# A nanobody against the toxin CcdB, one mutation at a time

The target is CcdB from Acidobacteriota, a member of a family of bacterial toxins. The site addressed here combines nonpolar side chains on its strands and a helix with loops bearing polar and charged groups.

Target sequence: MAQFSVHANPNARSKGEVPYLLDVQSDLMSLLATRVVVPLYRPEGARSQALTRLTPEVRFQGMPLIAMVPEMAGIRGRDLGAAVGELASARKEILQAIDLLLTGF

Starting nanobody (VHH) sequence: QVQLVESGGGLVQAGGSLRLSCAASGFTSSISTMNWFRRAPGKEREFVAAINLGLGKTFYTDSVQGRFTISRDHAKNTVSLQMNSLRPEDTAVYYCAARVFEGALLDSYWGQGTRVTVSA

Folding the sequences together gives this model.
Amino acid sequence: MAQFSVHANPNARSKGEVPYLLDVQSDLMSLLATRVVVPLYRPEGARSQALTRLTPEVRFQGMPLIAMVPEMAGIRGRDLGAAVGELASARKEILQAIDLLLTGF
Amino acid sequence: QVQLVESGGGLVQAGGSLRLSCAASGFTSSISTMNWFRRAPGKEREFVAAINLGLGKTFYTDSVQGRFTISRDHAKNTVSLQMNSLRPEDTAVYYCAARVFEGALLDSYWGQGTRVTVSA
Repeated sequence: MAQFSVHANPNARSKGEVPYLLDVQSDLMSLLATRVVVPLYRPEGARSQALTRLTPEVRFQGMPLIAMVPEMAGIRGRDLGAAVGELASARKEILQAIDLLLTGF
Repeated sequence: QVQLVESGGGLVQAGGSLRLSCAASGFTSSISTMNWFRRAPGKEREFVAAINLGLGKTFYTDSVQGRFTISRDHAKNTVSLQMNSLRPEDTAVYYCAARVFEGALLDSYWGQGTRVTVSA
């Protein structure tokens, strides 16, 4: 698994709102049993939750999505399926949102 | 049986305060995030506040920043929303929501809502 890998949300109940999970765990920590993920929301499902810098807009395979950094969570790495793509191009915006989450700046 | 139950809504004059509570029961997985949303008459549901329980970090929509405080009671598995300096535009049904990861599956659970009315 690699940092900024994108994985499908397999849950039929929520995948219409949250189609993907973004792996934000550092590649240097790839041997850990857990991964830190950020849900990627469709804009219509997240428009009321937009917190500007904390919820950056990203584009994955032409689809606009909202990275819901405030909902980031640790999950077991074995529970993630194969990557369906990657978002390394959004690294700066995602890491800036995580930094804002953790430090307040 | 998974359940979120809100309480503490009511009628209050502008400038007043209310404290909402959300009790979570029946969850087999740890809740990742607890949220408060609200729906004003004729409007879509909007985000109010959240607490990331793993990080202990809180978040607020701009219009409530500095007036509302979300907090957690570890002993009672309860999240509260203290609402101070209330305004008529805060009138809404307030909903509690929980985000839960079950493996890679993200689930969302919603309470039934509690009504808050702020009179001028």

All structures are generated by a model, and all effects on binding are predicted from them, not measured. Residues are numbered sequentially along each chain, not by an antibody scheme.

Of the binder's three variable loops, CDR1 touches target Glu71, CDR2 lies against the region of target Pro70 and Leu101, and CDR3 reaches from the strands to the loop around target Asn11. The framework adds contacts near target Gln49.

## 1. p.Ser32Asn

With p.Ser32Asn in CDR1, predicted binding is about the same as at the start. Serine only grazes target Ala73, whereas the longer asparagine hydrogen-bonds to the backbone of target Glu71. The new bond may merely replace one with water, and the starting design stays.

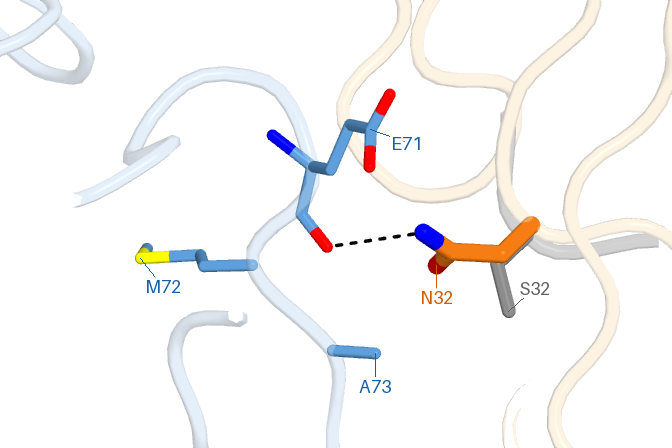
The p.Ser32Asn site, with the old side chain in gray, the new one in orange, and target Glu71, Met72 and Ala73 in blue. In every panel, a dashed line is a polar contact in that particular model; the description keeps to bonds found in a majority of the models.

## 2. p.Phe101Met

The CDR3 mutation p.Phe101Met is predicted to bind worse. Phenylalanine rests on a hydrophobic patch formed by target Leu21, Val37, Ala73 and Ile75, all on strands. The methionine design cannot be placed reliably, but a flexible chain plausibly covers this patch less well than a rigid ring.

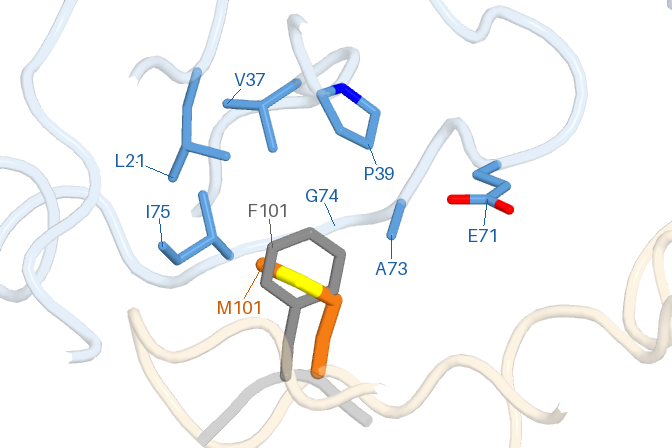
The p.Phe101Met site with target Leu21, Val37, Ala73 and Ile75.

## 3. p.Lys57Arg

In CDR2, p.Lys57Arg comes out behind in the prediction. Lysine lies against target Leu102 and hydrogen-bonds to its backbone. Arginine keeps the charge but ends in a broad, flat group that may fit less easily. No dependable pose is available to check this.

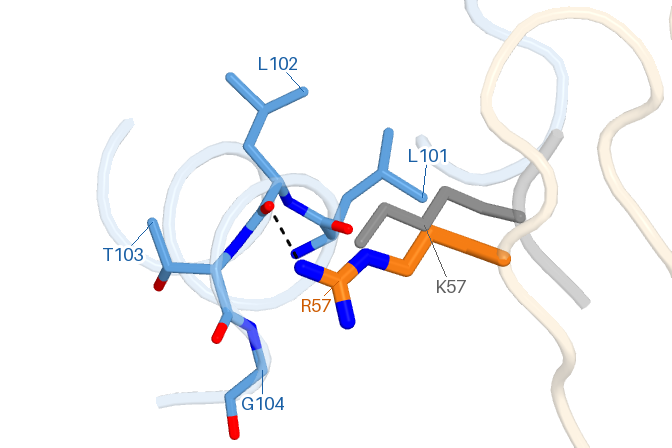
The p.Lys57Arg site beside target Leu101 and Leu102.

## 4. p.Ala104Ser

Predicted binding also worsens with p.Ala104Ser in CDR3. Alanine sits against target Asp79 and Leu80, while the contacts of serine are uncertain. One possible cost is a hydroxyl that gives up water without finding a new partner.

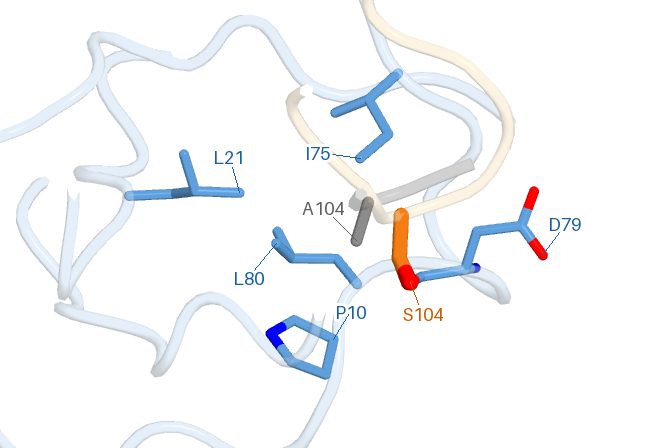
The p.Ala104Ser site near target Pro10, Asp79 and Leu80.

## 5. p.Leu106Tyr

The design with p.Leu106Tyr in CDR3 is predicted to bind far better. Leucine contacts target Val18 and Pro39, with backbone hydrogen bonds to target Asn11 and Ser14. Tyrosine keeps these and adds a backbone bond to target Asn9. It also leans on target Tyr41 and hydrogen-bonds to both that residue and target Glu71.

Tyrosine seems well matched to a nonpolar surface with a polar edge, since its ring can cover the one while its hydroxyl reaches the other. Binder Arg99 loses its own bond to target Tyr41, apparently an affordable price. This becomes the best design so far.

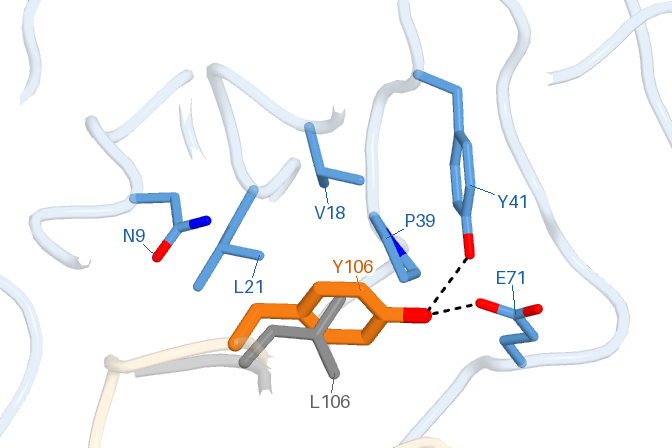
The p.Leu106Tyr site among target Asn9, Val18, Pro39, Tyr41 and Glu71.

## 6. p.Phe101Trp

Added to the Tyr106 design, p.Phe101Trp comes out far behind in the prediction. Tryptophan touches the same hydrophobic patch as phenylalanine and also reaches target Pro39. Elsewhere, however, binder Leu55 parts from target Met72, and binder Tyr106 loses its backbone bond to target Asn9. The larger ring may fit only by shifting the rest of the interface, so a local gain in contact can mislead.

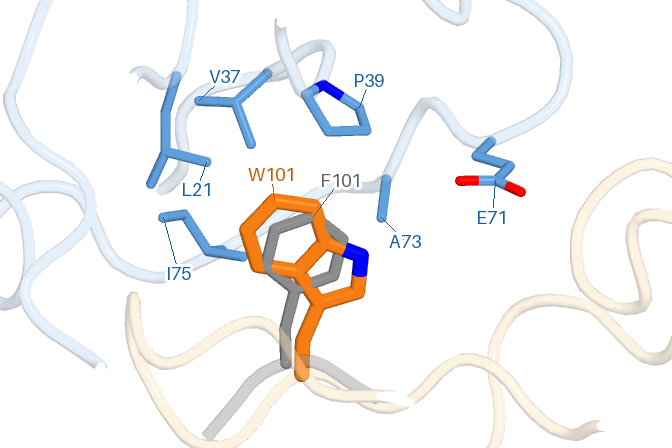
The p.Phe101Trp site with target Leu21, Val37, Pro39, Ala73 and Ile75.

## 7. p.Phe59Val

Much worse binding is predicted for p.Phe59Val in CDR2. The phenylalanine ring spans a second hydrophobic patch, made of target Leu51, Leu54, Pro70 and Leu101. The valine design gives no trustworthy pose, but its short, branched side chain is probably unable to bridge these residues.

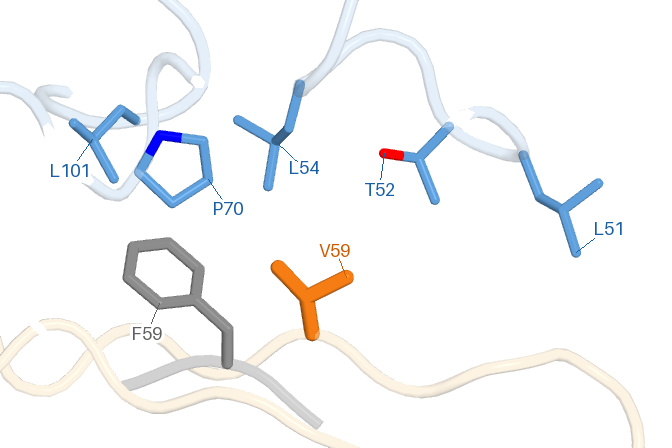
The p.Phe59Val site with target Leu51, Leu54, Pro70 and Leu101.

## 8. p.Tyr109Asn

At the end of CDR3, p.Tyr109Asn is predicted to bind far worse. Tyrosine only brushes target Arg13, and the arrangement with asparagine is uncertain, so the contacts do not explain the loss. The ring might instead support the shape of the binder's own loop.

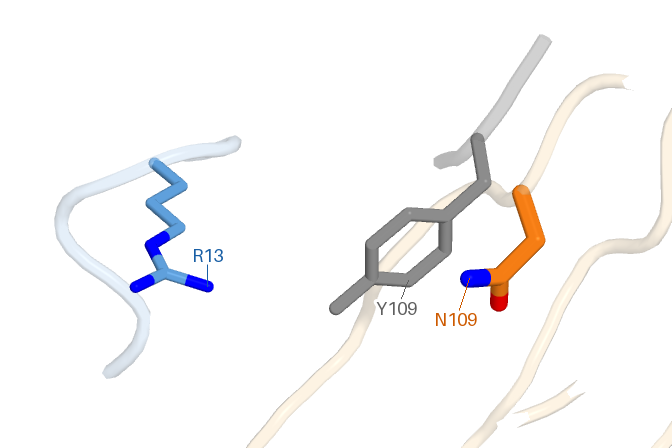
The p.Tyr109Asn site beside target Arg13.

## 9. p.Ser108Gly

The neighboring mutation p.Ser108Gly also falls far behind in the prediction. Serine makes only glancing contact with target Arg13 and Tyr41, and glycine has no lasting contact. Binder Arg99 switches its hydrogen bond from target Gln49 to Tyr41, and binder Tyr109 gains one to target Arg13. Meanwhile, packing is lost between binder Leu55 and target Leu102, and between binder Tyr106 and target Tyr41. Glycine's backbone freedom may unsettle CDR3 more than the new bonds can offset.

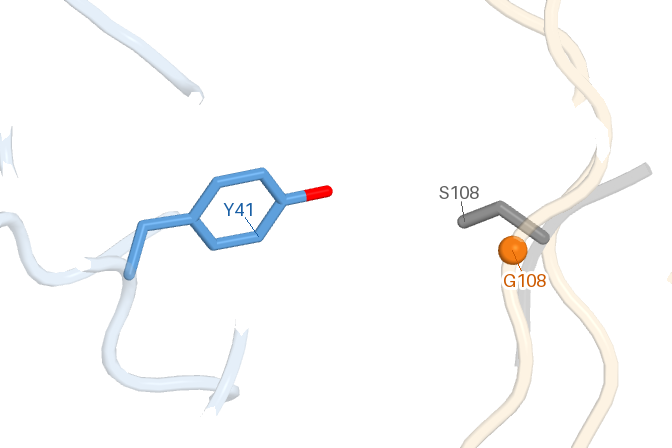
The p.Ser108Gly site near target Tyr41.

## 10. p.Thr33Arg

With p.Thr33Arg in CDR1, the design is predicted to bind much worse. Threonine fits against target Glu71. Arginine could in principle pair with that acid, but the model settles on no convincing pose. It may be too bulky here, especially as binder Arg99 already forms a salt bridge with the same glutamate.

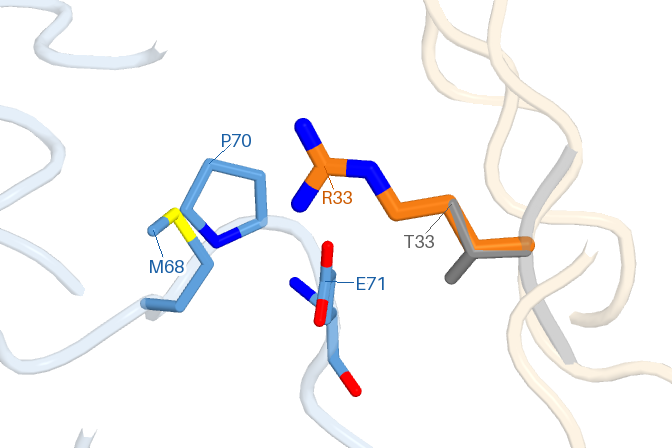
The p.Thr33Arg variant laid onto the earlier design's pose, with target Met68, Pro70 and Glu71.

## 11. p.Arg99Lys

In CDR3, p.Arg99Lys comes out ahead in the prediction. Lysine retains arginine's packing and salt bridge with target Glu71, but hydrogen-bonds to target Tyr41 in place of Gln49. Binder Ser32 also gains a bond to the backbone of target Glu71, and binder Phe101 reaches target Pro39.

The compact amine may share target Tyr41 and Glu71 with binder Tyr106 more comfortably than arginine can. The best design so far now carries Lys99 and Tyr106.

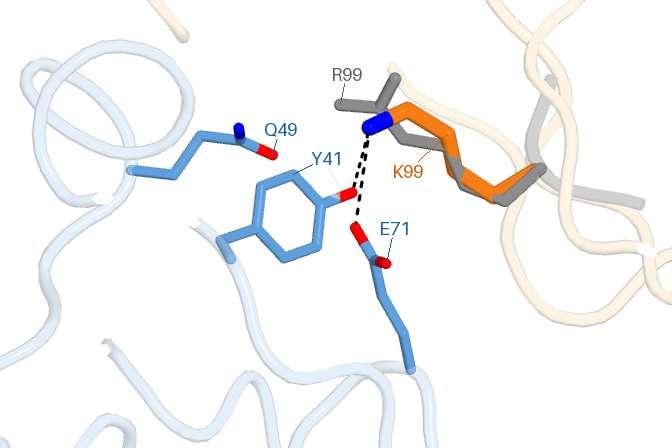
The p.Arg99Lys site with target Tyr41, Gln49 and Glu71.

## 12. p.Leu105Ser

Better binding is predicted for p.Leu105Ser in CDR3. Leucine lies on target Pro10 and Asn11, whereas serine hydrogen-bonds to that asparagine, and binder Asp107 now settles against target Asn11 and Ser14. A small polar residue may let the two loops fit more closely.

The contacts just gained by binder Ser32 and Phe101 disappear, as does the packing of binder Lys99 on target Glu71, though the salt bridge remains. Ser105 joins Lys99 and Tyr106 in the best design so far.

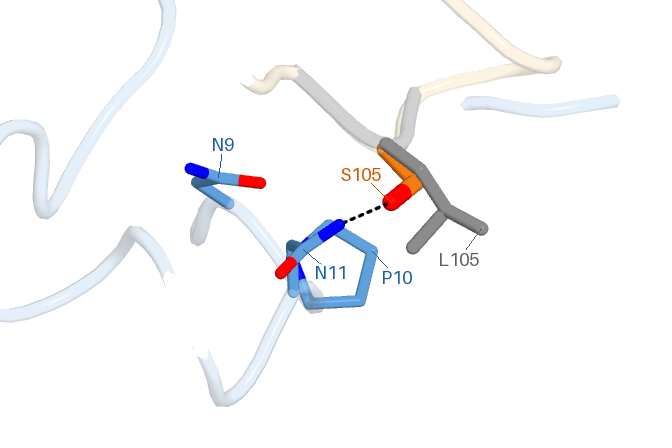
The p.Leu105Ser site beside target Asn9, Pro10 and Asn11.

## 13. p.Asn35Gly

The CDR1 mutation p.Asn35Gly comes out roughly level in the prediction and is not kept. Asparagine skims target Gln49 and Glu71, while glycine makes no steady contact. Binder Lys99 regains packing on target Glu71, but binder Leu55 and Phe59 lose touch with target Leu101, and Phe59 also with target Leu54. These shifts appear to have little net effect.

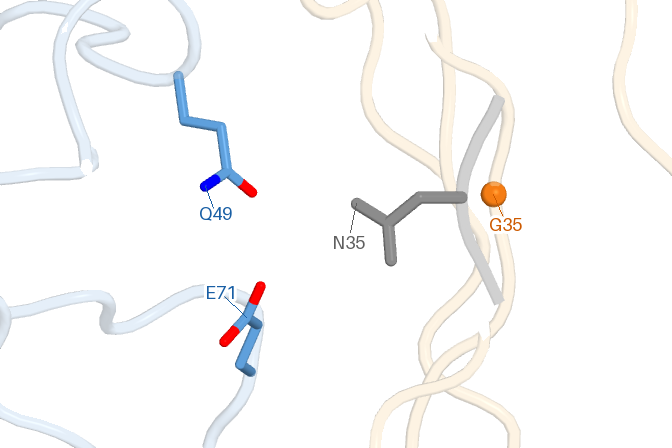
The p.Asn35Gly site near target Gln49 and Glu71.

## 14. p.Asp107Tyr

The design with p.Asp107Tyr in CDR3 is predicted to bind worse. Aspartate rests against target Asn11 and Ser14 and forms a salt bridge with target Arg13. Tyrosine keeps only the Asn11 contact. Binder Ala104 gains contact with target Pro10, but hydrogen bonds are lost from binder Tyr106 to target Tyr41 and from binder Ser108 to target Arg13. From this design alone, either lost charge or added bulk could be responsible.

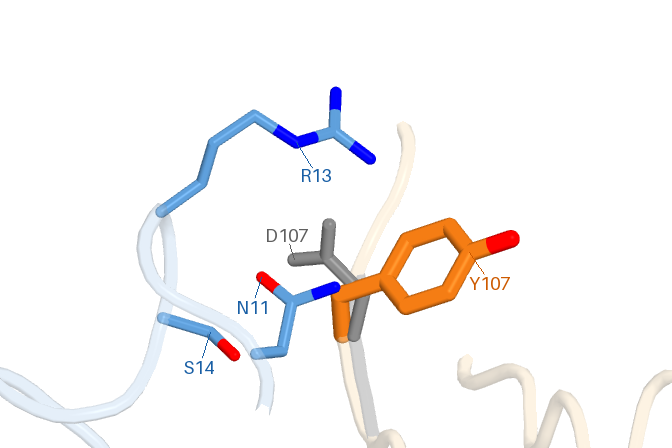
The p.Asp107Tyr site with target Asn11, Arg13 and Ser14.

## 15. p.Asp107Gly

With p.Asp107Gly, predicted binding is essentially unchanged, and aspartate stays. Glycine scarcely touches target Asn11 and Ser14, and the design loses the same salt bridge and hydrogen bonds as the tyrosine variant. New bonds link binder Ser32, Lys99 and Tyr106 to target Glu71, Gln49 and Asn11, respectively, and may compensate. The comparison suggests that lost charge alone does not account for tyrosine's result.

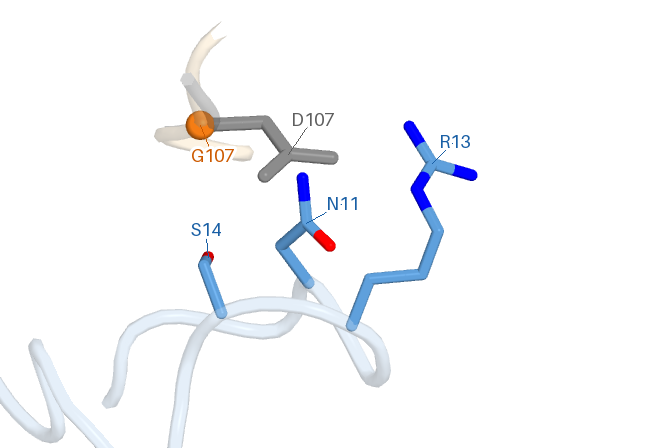
The p.Asp107Gly site with target Asn11, Arg13 and Ser14.

## 16. p.Phe101Ile

The prediction puts p.Phe101Ile behind the best design so far. Isoleucine keeps contact with target Val37 and Ala73 and adds Pro39, but no longer reaches target Leu21 or Ile75. Binder Tyr106 and Asp107 gain hydrogen bonds to target Asn11, while Asp107 loses its packing on that loop. As with methionine and tryptophan, being hydrophobic seems insufficient without phenylalanine's size and shape.

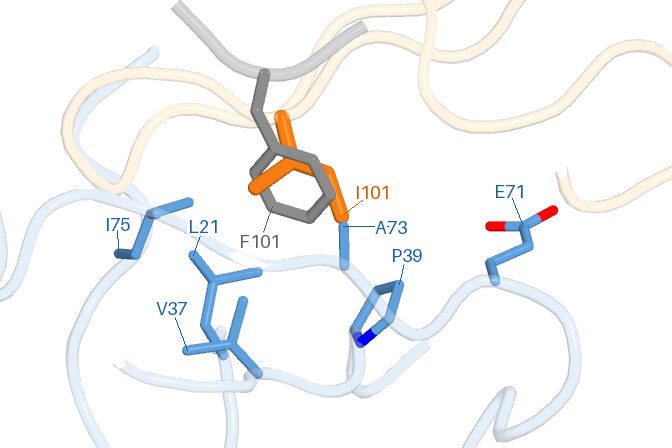
The p.Phe101Ile site with target Leu21, Val37, Pro39, Ala73 and Ile75.

## 17. p.Asp107Ser

The p.Asp107Ser design is predicted to bind about as well as the best design so far, which it does not replace. Serine gives up aspartate's packing and salt bridge for faint contact with target Asn11, Arg13 and Ser14. Like glycine, it suggests that this salt bridge is dispensable and that bulk is tyrosine's likelier problem.

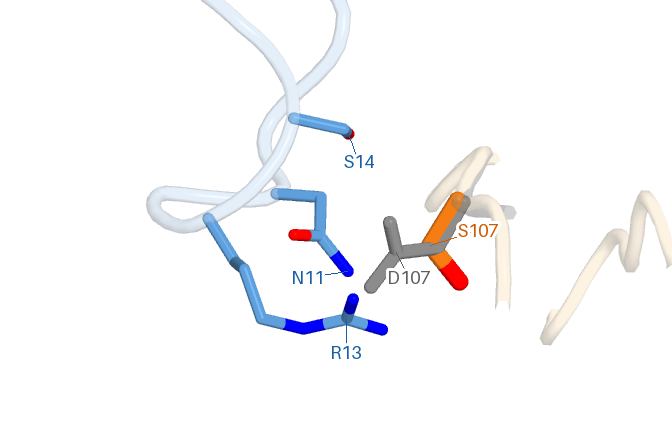
The p.Asp107Ser site with target Asn11, Arg13 and Ser14.

## The best design overall

The best design combines p.Arg99Lys, p.Leu105Ser and p.Leu106Tyr, all in CDR3. It is predicted to bind far better than the start, and its interface is modelled with confidence.

Final sequence: QVQLVESGGGLVQAGGSLRLSCAASGFTSSISTMNWFRRAPGKEREFVAAINLGLGKTFYTDSVQGRFTISRDHAKNTVSLQMNSLRPEDTAVYYCAAKVFEGASYDSYWGQGTRVTVSA

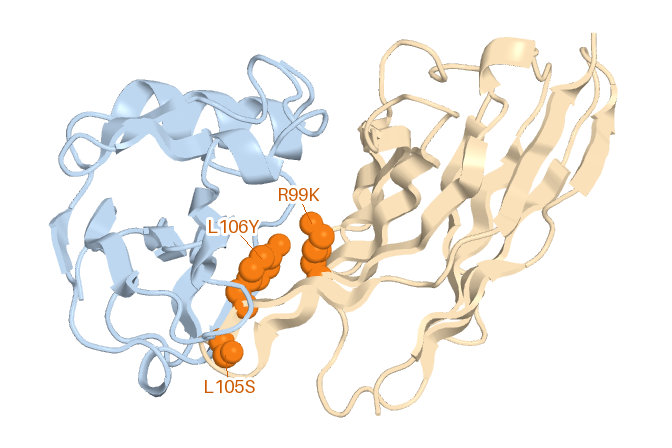
The final complex, with the target in pale blue, the binder in pale orange, and side chains that differ from the start as orange spheres.

## What this target wants from a binder

The predictions favor well-fitted aromatic rings on the binder. Phe101 suits the strand patch around target Val37 better than methionine, isoleucine or tryptophan, and Phe59 spans the patch around target Leu54 and Pro70. Tyr106 brings the largest predicted gain, combining packing with hydrogen bonds to target Tyr41 and Glu71.

Around these rings, the favored binder residues are Lys99, facing that same polar pair, Ser105 at target Asn11, and Lys57 at the backbone of target Leu102. Binder position 107 accepts aspartate, glycine or serine, and the mutations tried at 32 and 35 make little predicted difference.

The predictions argue against bulky replacements at binder positions 33 and 107, arginine at 57 and serine in place of Ala104. They also favor keeping binder Ser108 and Tyr109, where replacements fare far worse even though the original residues hardly touch the target in the design being mutated.